Substitutions in a minibinder against an Aquimarina DUF3887 protein

The target is a DUF3887 domain-containing protein from Aquimarina.

Target sequence: MKKTTYLIVLLFSMQFVLAQSDSDYQNAIAIVSDGYNSNNAQKIFDAFSADLQSSFTLDKVKTFISKNQSTKGTMGESSFLLDDNGSKRYLTEFENASSILIIKLTADNKINQLALEEY

Starting binder sequence: NVVFYNENGPVAVFDSSDPELMRLIRELYRLKREGASKDEQREAAVRFLQHIFRKYGDDPEVIENAYALLRDLQ

In silico complex, binder last:
């Protein structure tokens, strides 16, 4: 009885860890999407790791939002494509285009890489 | 190889000996032609790109052709 209970809990925990990892990325993308769509660069910037903040400054986040809004419009859903050497790639739909979103999180779920690859 | 065209000429070239790739491309064209929902077309694009990255991820020319095809279908 207890061994079967431990096995069920262990399997559920392993499944939860996998879902948590995907959930963490979806949560980070949701922060980016909300900040982008509400023109709130500070919200996106605050989600960055300190390392990313030093290179991808608040002013660069403002430019990122304004430039992409003017060409692509609002940011919609992101669909997972692959794990690529520690980063994840998503197909991100915008009102007027689609792009490849490249994102990497630190162990404490701060954004350490954020980029759009156009096609 | 197989070449895909539009009104302006050739768009993309792919390995015609990859049957899964051919099926994925045919599905993209079918969904577009039938006016399938935006969600259905996105899901097909995801499956196509997943195949491209898995099998051809080290080949920049194939990735560029995949992007050209998707641009044409937008």
């Amino acid at each position: 009885m207890k061994k079967t209970t431990y096995l069920i809990v262990l399997l559920f925990s392993m499944q939860f860890v996998l879902a948590q990892s995907d959930s963490d990325y979806q949560n980070a993308i949701a922060i980016v999407s909300d900040g982008y769509n509400s023109n709130n660069a500070q919200k996106i910037f605050d989600a960055f790791s300190a390392d990313l903040q030093s290179s991808f400054t608040l002013d660069k986040v403002k430019t990122f939002i304004s430039k992409n809004q003017s060409t692509k419009g609002t940011m919609g859903e992101s669909s997972f494509l692959l794990d690529d050497n520690g980063s994840k790639r998503y197909l991100t739909e915008f009102e007027n285009a689609s792009s490849i979103l490249i994102i990497k999180l630190t162990a404490d779920n701060k954004i350490n890489q954020l980029a759009l690859e156009e096609y | 190889n197989v070449v895909f065209y539009n009104e302006n000429g050739p768009v993309a070239v792919f390995d015609s000996s990859d049957p899964e790739l051919m099926r994925l491309i045919r599905e993209l064209y079918r969904l577009k032609r039938e006016g399938a929902s935006k969600d259905e077309q996105r899901e097909a694009a995801v499956r196509f790109l997943q195949h491209i990255f898995r099998k051809y991820g080290d080949d920049p020319e194939v990735i560029e052709n995949a992007y050209a095809l998707l641009r044409d279908l937008q």

All structures and binding outcomes described here come from computation, and none has been measured.

The first trial changes L to F at position 70, in the binder's third helix, where the leucine rests against target Y119. The variant ranks worse than the starting design, which remains the working design. It cannot be placed on the target with confidence, so there are no new contacts to read. A rigid aromatic ring may be a poor fit for the space that leucine fills.

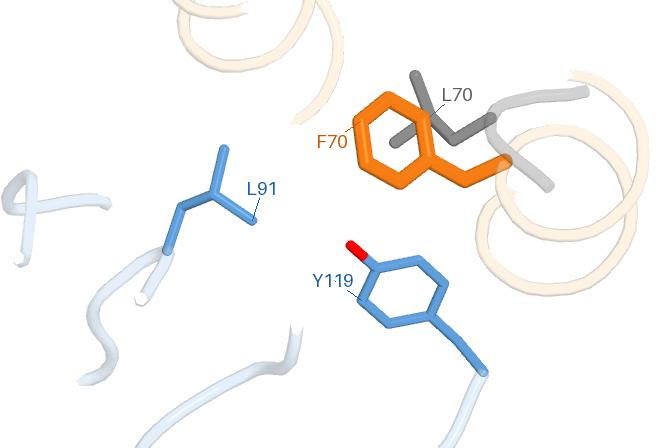
L to F at position 70 near target L91 and Y119, with the old side chain in gray, the new one in orange and target residues in blue. Each close-up shows one of several predicted models, with close polar atoms joined by dashes; the text goes by what most predictions agree on, which may be fewer bonds.

Trial 2 changes F to Y at position 53, in the second helix, where the phenylalanine lies against target L81 and L82. The calculation favors it, and Y53 enters the working design. Tyrosine keeps those contacts and also meets target R89. The likely benefit is a ring that still covers the leucines while offering a polar tip to the neighboring arginine.

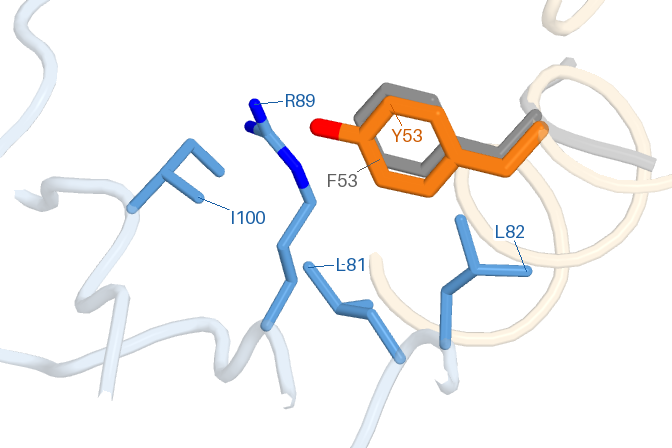
F to Y at position 53, with target L81, L82, R89 and I100.

In trial 3 the substitution is V to L at position 46, a second-helix site touching target L81 and L91. The result is inferior by the score, so valine stays. Leucine holds on to L91 but trades L81 for target S79, which suggests that the longer side chain sits less well between the hydrophobic residues.

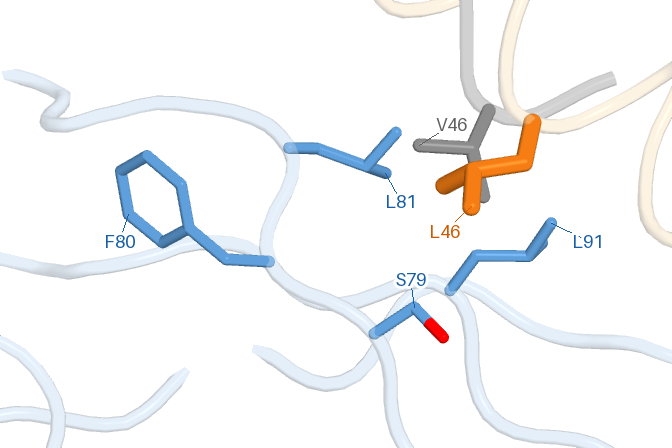
V to L at position 46, with target S79, F80, L81 and L91.

Trial 4 combines Q to I at position 50 with Y to N at position 67. Binder Q50, in the second helix, hydrogen bonds to the backbone of target F80 and touches L81. Binder Y67, in the third, hydrogen bonds to target E117 and leans on Y119. The pair ranks far worse and is dropped. No reliable binding arrangement emerges. Isoleucine cannot make a side-chain hydrogen bond, and asparagine lacks tyrosine's reach and ring, so either or both could be responsible.

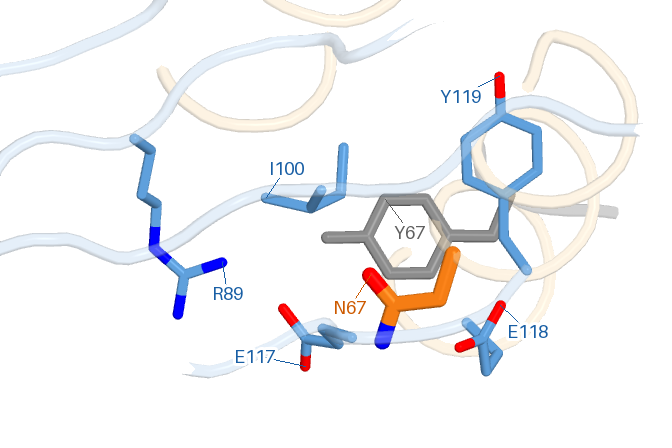
Y to N at position 67, with the variant laid onto the earlier design's pose near target R89, I100, E117 and Y119.

Trial 5 changes L to V at position 70, again replacing the leucine beside target Y119. It is strongly disfavored by the calculation, and leucine is retained. The variant's position on the target is uncertain. Since both the larger phenylalanine and the smaller valine lose ground, this site probably depends on leucine's shape as well as its hydrophobicity.

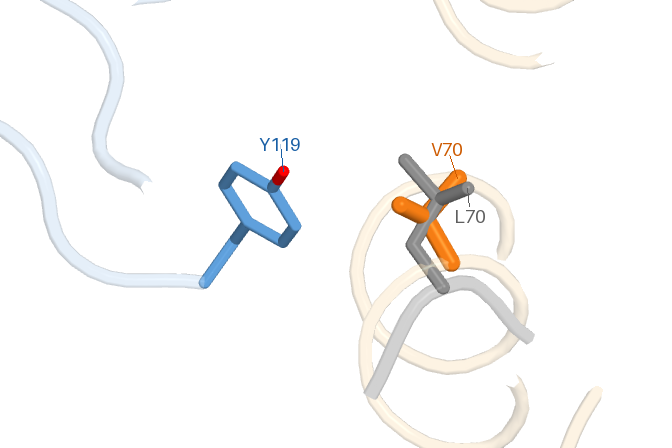
L to V at position 70, with target Y119.

Trial 6 pairs Q to M at position 50 with Y to R at position 53. The glutamine bonds to the target F80 backbone and touches L81, while the tyrosine covers target L81, L82 and R89. By the score this variant is far inferior, and neither substitution is kept. The model gives no trustworthy placement. Methionine gives up glutamine's amide, and arginine could bring positive charge close to target R89, but the trial cannot separate these possible costs.

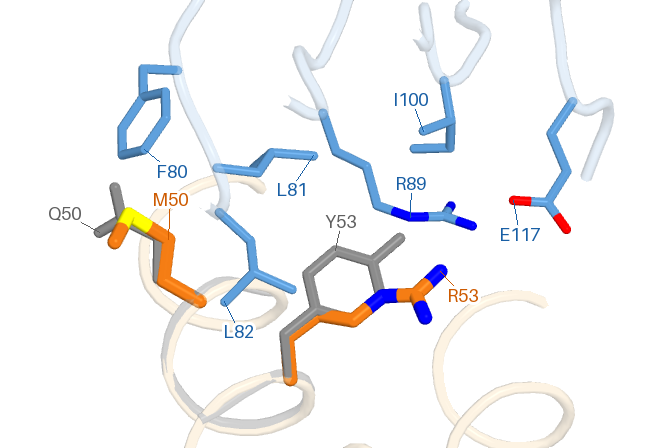
Y to R at position 53 and Q to M at position 50, laid onto the earlier design's pose near target F80, L81, L82 and R89.

Trial 7 makes the substitution Y to F at position 67, where the tyrosine bonds to target E117 and contacts Y119. It ranks worse, so tyrosine stays. Phenylalanine still meets Y119 and also touches target I100, but the hydrogen bond is gone. The hydroxyl appears to be worth more than the added hydrophobic contact.

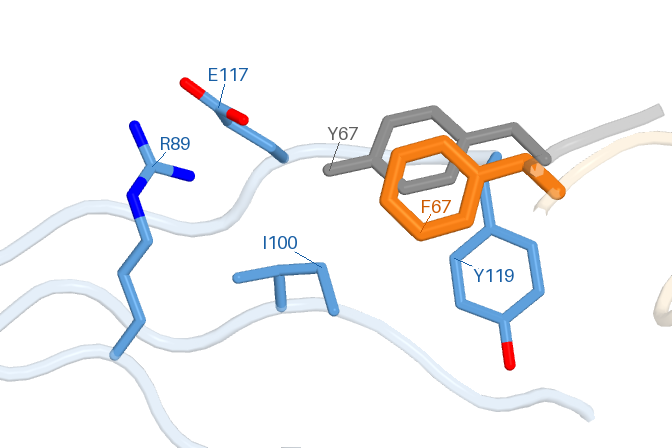
Y to F at position 67, with target R89, I100, E117 and Y119.

Trial 8 changes Q to R at position 41, a second-helix site with no consistent contact with the target. The ranking is about the same, and the working design keeps glutamine. Arginine finds no lasting partner either, which probably explains the indifference.

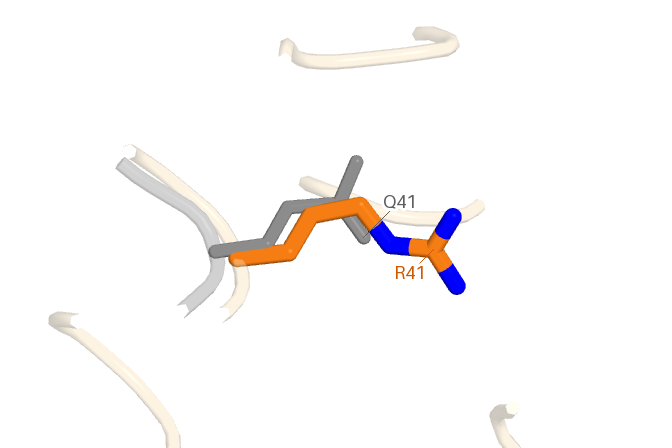
Q to R at position 41, with no target residue close enough to draw.

In trial 9 the substitution is K to R at position 55, where the second-helix lysine does not steadily engage the target. The calculation has no clear preference, so lysine remains. Arginine is likewise unengaged. Elsewhere, binder L49 picks up contact with target L91, to no evident advantage.

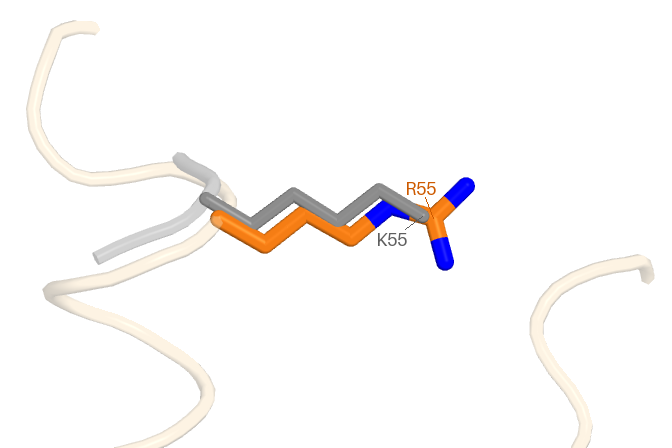
K to R at position 55, with no target residue within drawing range.

Trial 10 joins L to K at position 70 with R to M at position 71. Both original residues lie against target Y119. The combination is disfavored by the calculation and set aside. K70 touches target L91, forms a salt bridge with E93 and hydrogen bonds to S98, while M71 has no stable partner. Binder Q74 gains a hydrogen bond to target S98 and binder L49 gains contact with L91, but binder R42 and V46 stop packing against target E93 and L91, respectively. The new polar interactions seem not to repay the lost packing, including that on Y119, though neither substitution can be blamed alone.

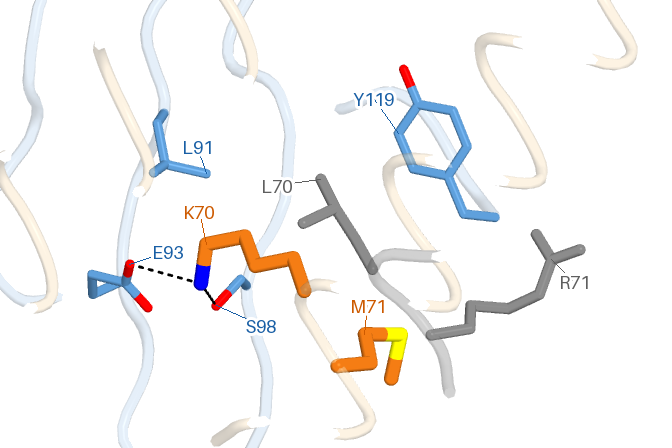
L to K at position 70 and R to M at position 71, with target L91, E93, S98 and Y119.

Trial 11 changes V to M at position 46, where valine touches target L81 and L91. The variant ranks worse and is not carried forward. Methionine keeps L81, loses L91 and reaches target S79. Leucine and methionine thus each gain the serine at the expense of a hydrophobic contact, suggesting that a compact side chain fits better here.

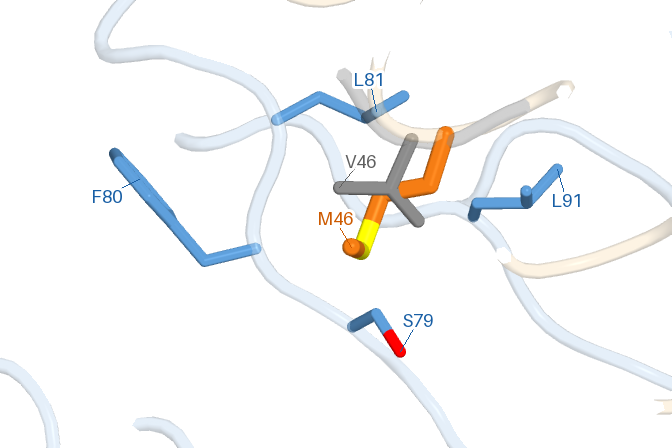
V to M at position 46, with target S79, F80, L81 and L91.

Trial 12 changes R to A at position 47, in the second helix, where arginine has no persistent target contact. The two designs are comparable by the score, and arginine stays. Alanine makes no steady contact either, so the long side chain appears to contribute little to the interface.

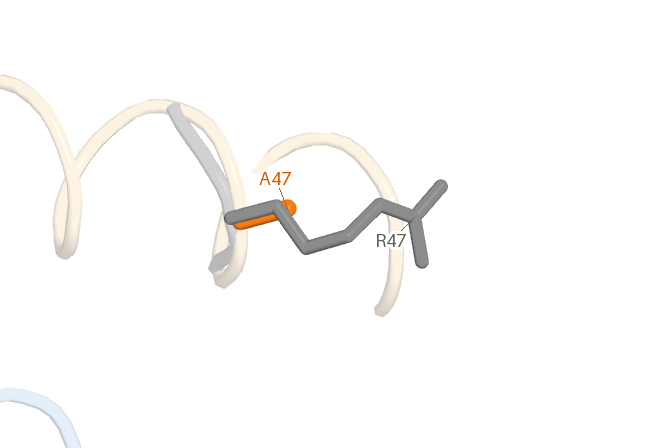
R to A at position 47, with no target residue near enough to show.

Trial 13 makes two substitutions in the second helix, K to R at position 38 and A to R at position 45. The lysine only grazes target E95, and the alanine has marginal contact with target L91. The pair is superior by the score, and both join the working design. R38 hydrogen bonds to the backbone of target F94 and E95, and R45 forms a salt bridge with target E93. Arginine's reach, positive charge and hydrogen bond donors plausibly suit this acidic strand end and loop. How the gain divides between the substitutions is unknown.

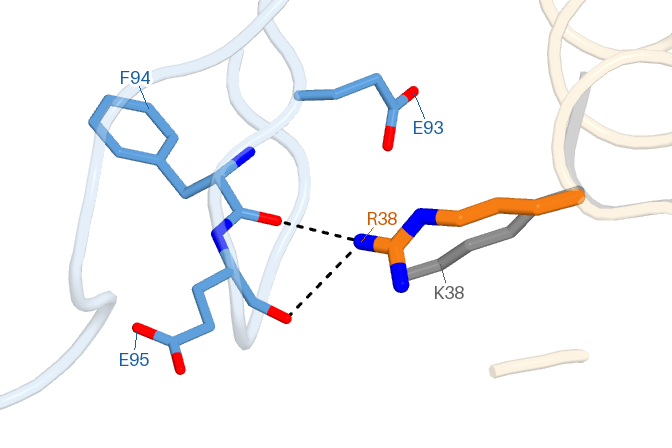
K to R at position 38, with target E93, F94 and E95.

Trial 14 changes D to E at position 39, where the second-helix aspartate sits near the similarly charged target E77. It ranks about level with the working design and is not adopted. Glutamate remains close to E77, so any repulsion presumably persists. Binder R38 gains a salt bridge with target E93 and binder R42 packs against E77, without a clear net benefit.

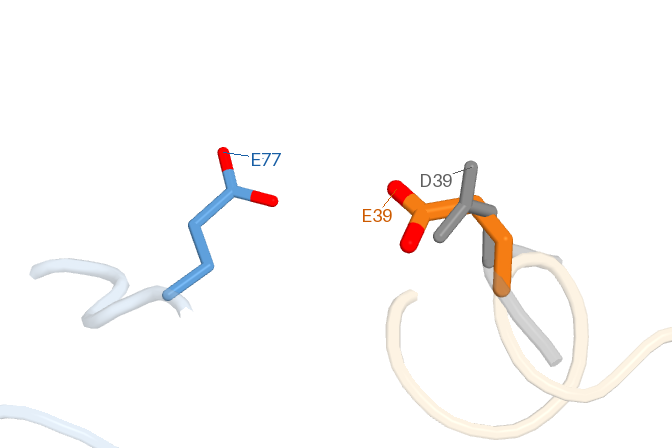
D to E at position 39, with target E77.

In trial 15 the substitution is Y to K at position 67, replacing the tyrosine that bonds to target E117 and rests on Y119. The calculation disfavors it, and tyrosine is kept. Lysine forms a salt bridge with E117 and still touches Y119. Taken with the phenylalanine result, this suggests that the site benefits from a ring and a polar group together.

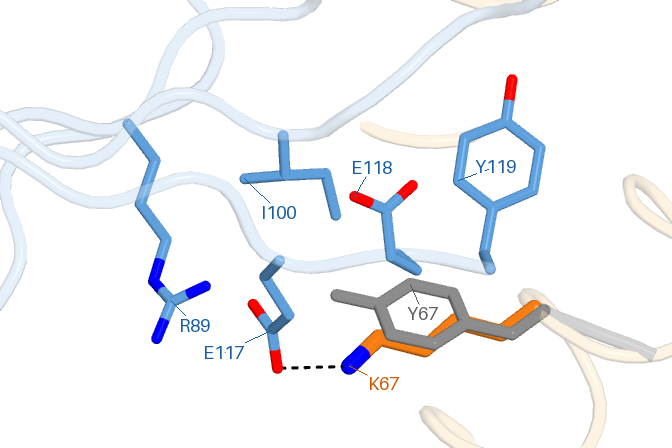
Y to K at position 67, with target R89, I100, E117 and Y119.

Trial 16 changes L to I at position 69, a third-helix residue without sustained target contact. The variant ranks better, and I69 becomes part of the working design. Isoleucine has no sustained contact either, so the contacts do not explain the gain. An effect on the binder's own helix packing is one possibility.

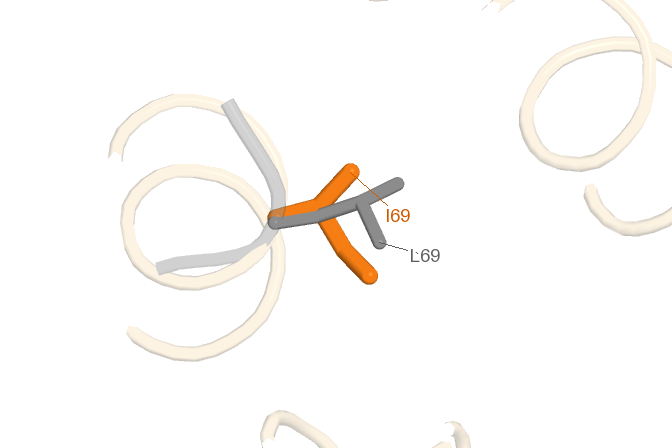
L to I at position 69, with no target residue close enough to draw.

Trial 17 changes I to V at position 63, also in the third helix and without a regular partner on the target. The calculation is essentially neutral, so isoleucine remains. Valine also lacks a partner, and the loss of a methyl group seems to be tolerated.

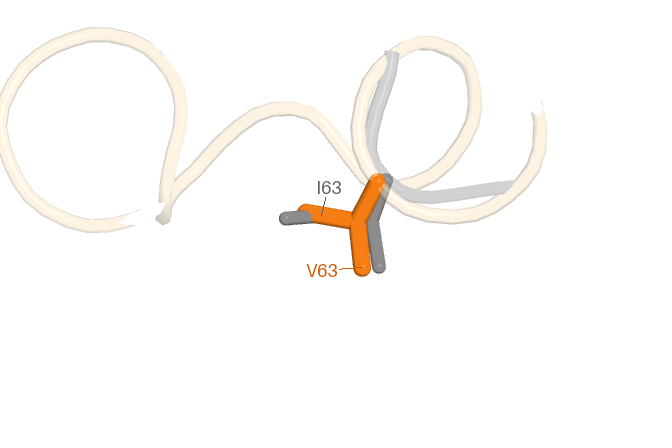
I to V at position 63, with no target residue within drawing range.

Trial 18 repeats R to A at position 47, now alongside R38, R45 and I69, with the arginine still making no steady target contact. Once again the ranking is about the same, and arginine is retained. Alanine stays unengaged, in line with a small role for this side chain.

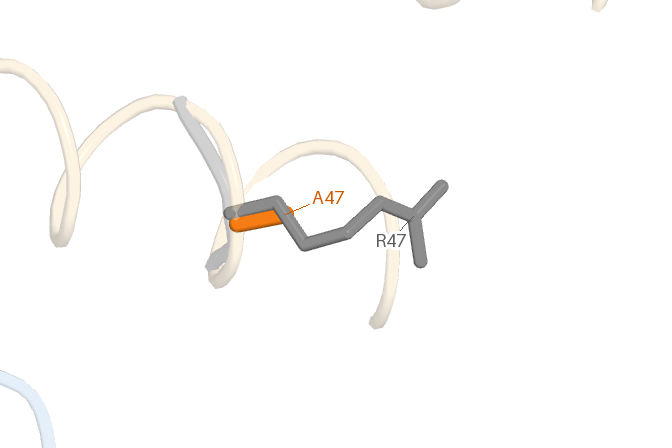
R to A at position 47 in the later working design, with no target residue near enough to show.

The best design overall carries K to R at position 38, A to R at position 45, F to Y at position 53 and L to I at position 69. It ranks far better than the starting design, and its interface is predicted with confidence.

Final binder sequence: NVVFYNENGPVAVFDSSDPELMRLIRELYRLKREGASRDEQREARVRFLQHIYRKYGDDPEVIENAYAILRDLQ

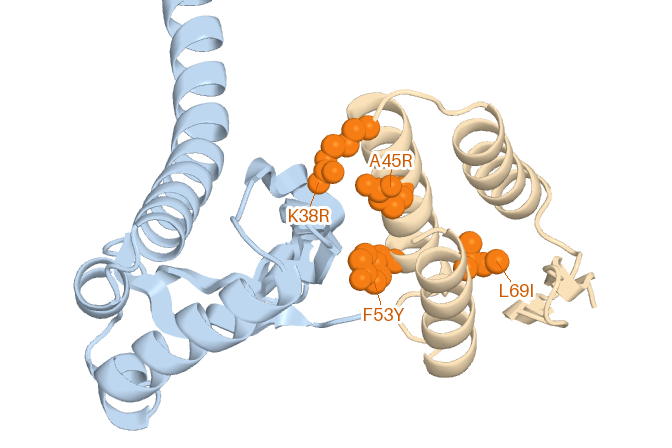
The whole final complex, with the target in pale blue, the binder in pale orange and side chains that differ from the start as orange spheres.

The predictions favor a binder whose second helix covers the leucines on the target's strands. In the final model, binder V46 meets target L91, binder L49 spans L81 and L91, and binder Y53 covers L81, L82 and R89. Compact valine is preferred at 46, and tyrosine over phenylalanine at 53. Binder Q50 adds a hydrogen bond to the target F80 backbone, although its contribution is never tested alone.

Near the target's acidic residues, the predictions favor arginines. Binder R42 forms a salt bridge with target E77, bonds to S79 and touches E93. Binder R45 and R38, favored as a pair, reach target E93 and the F94 backbone, respectively. On the third helix, binder Y67, L70 and R71 gather around target Y119, with Y67 also bonding to target E117. Isoleucine is preferred at 69 for reasons the contacts do not reveal.

The calculations argue against longer side chains at 46, losing either the ring or the hydroxyl at 67, and replacing leucine at 70, especially with valine. They also strongly disfavor both paired substitutions that remove Q50. The substitutions tried at 39, 41, 47, 55 and 63 make little difference, and new salt bridges at 67 or 70 do not make up for the side chains they replace.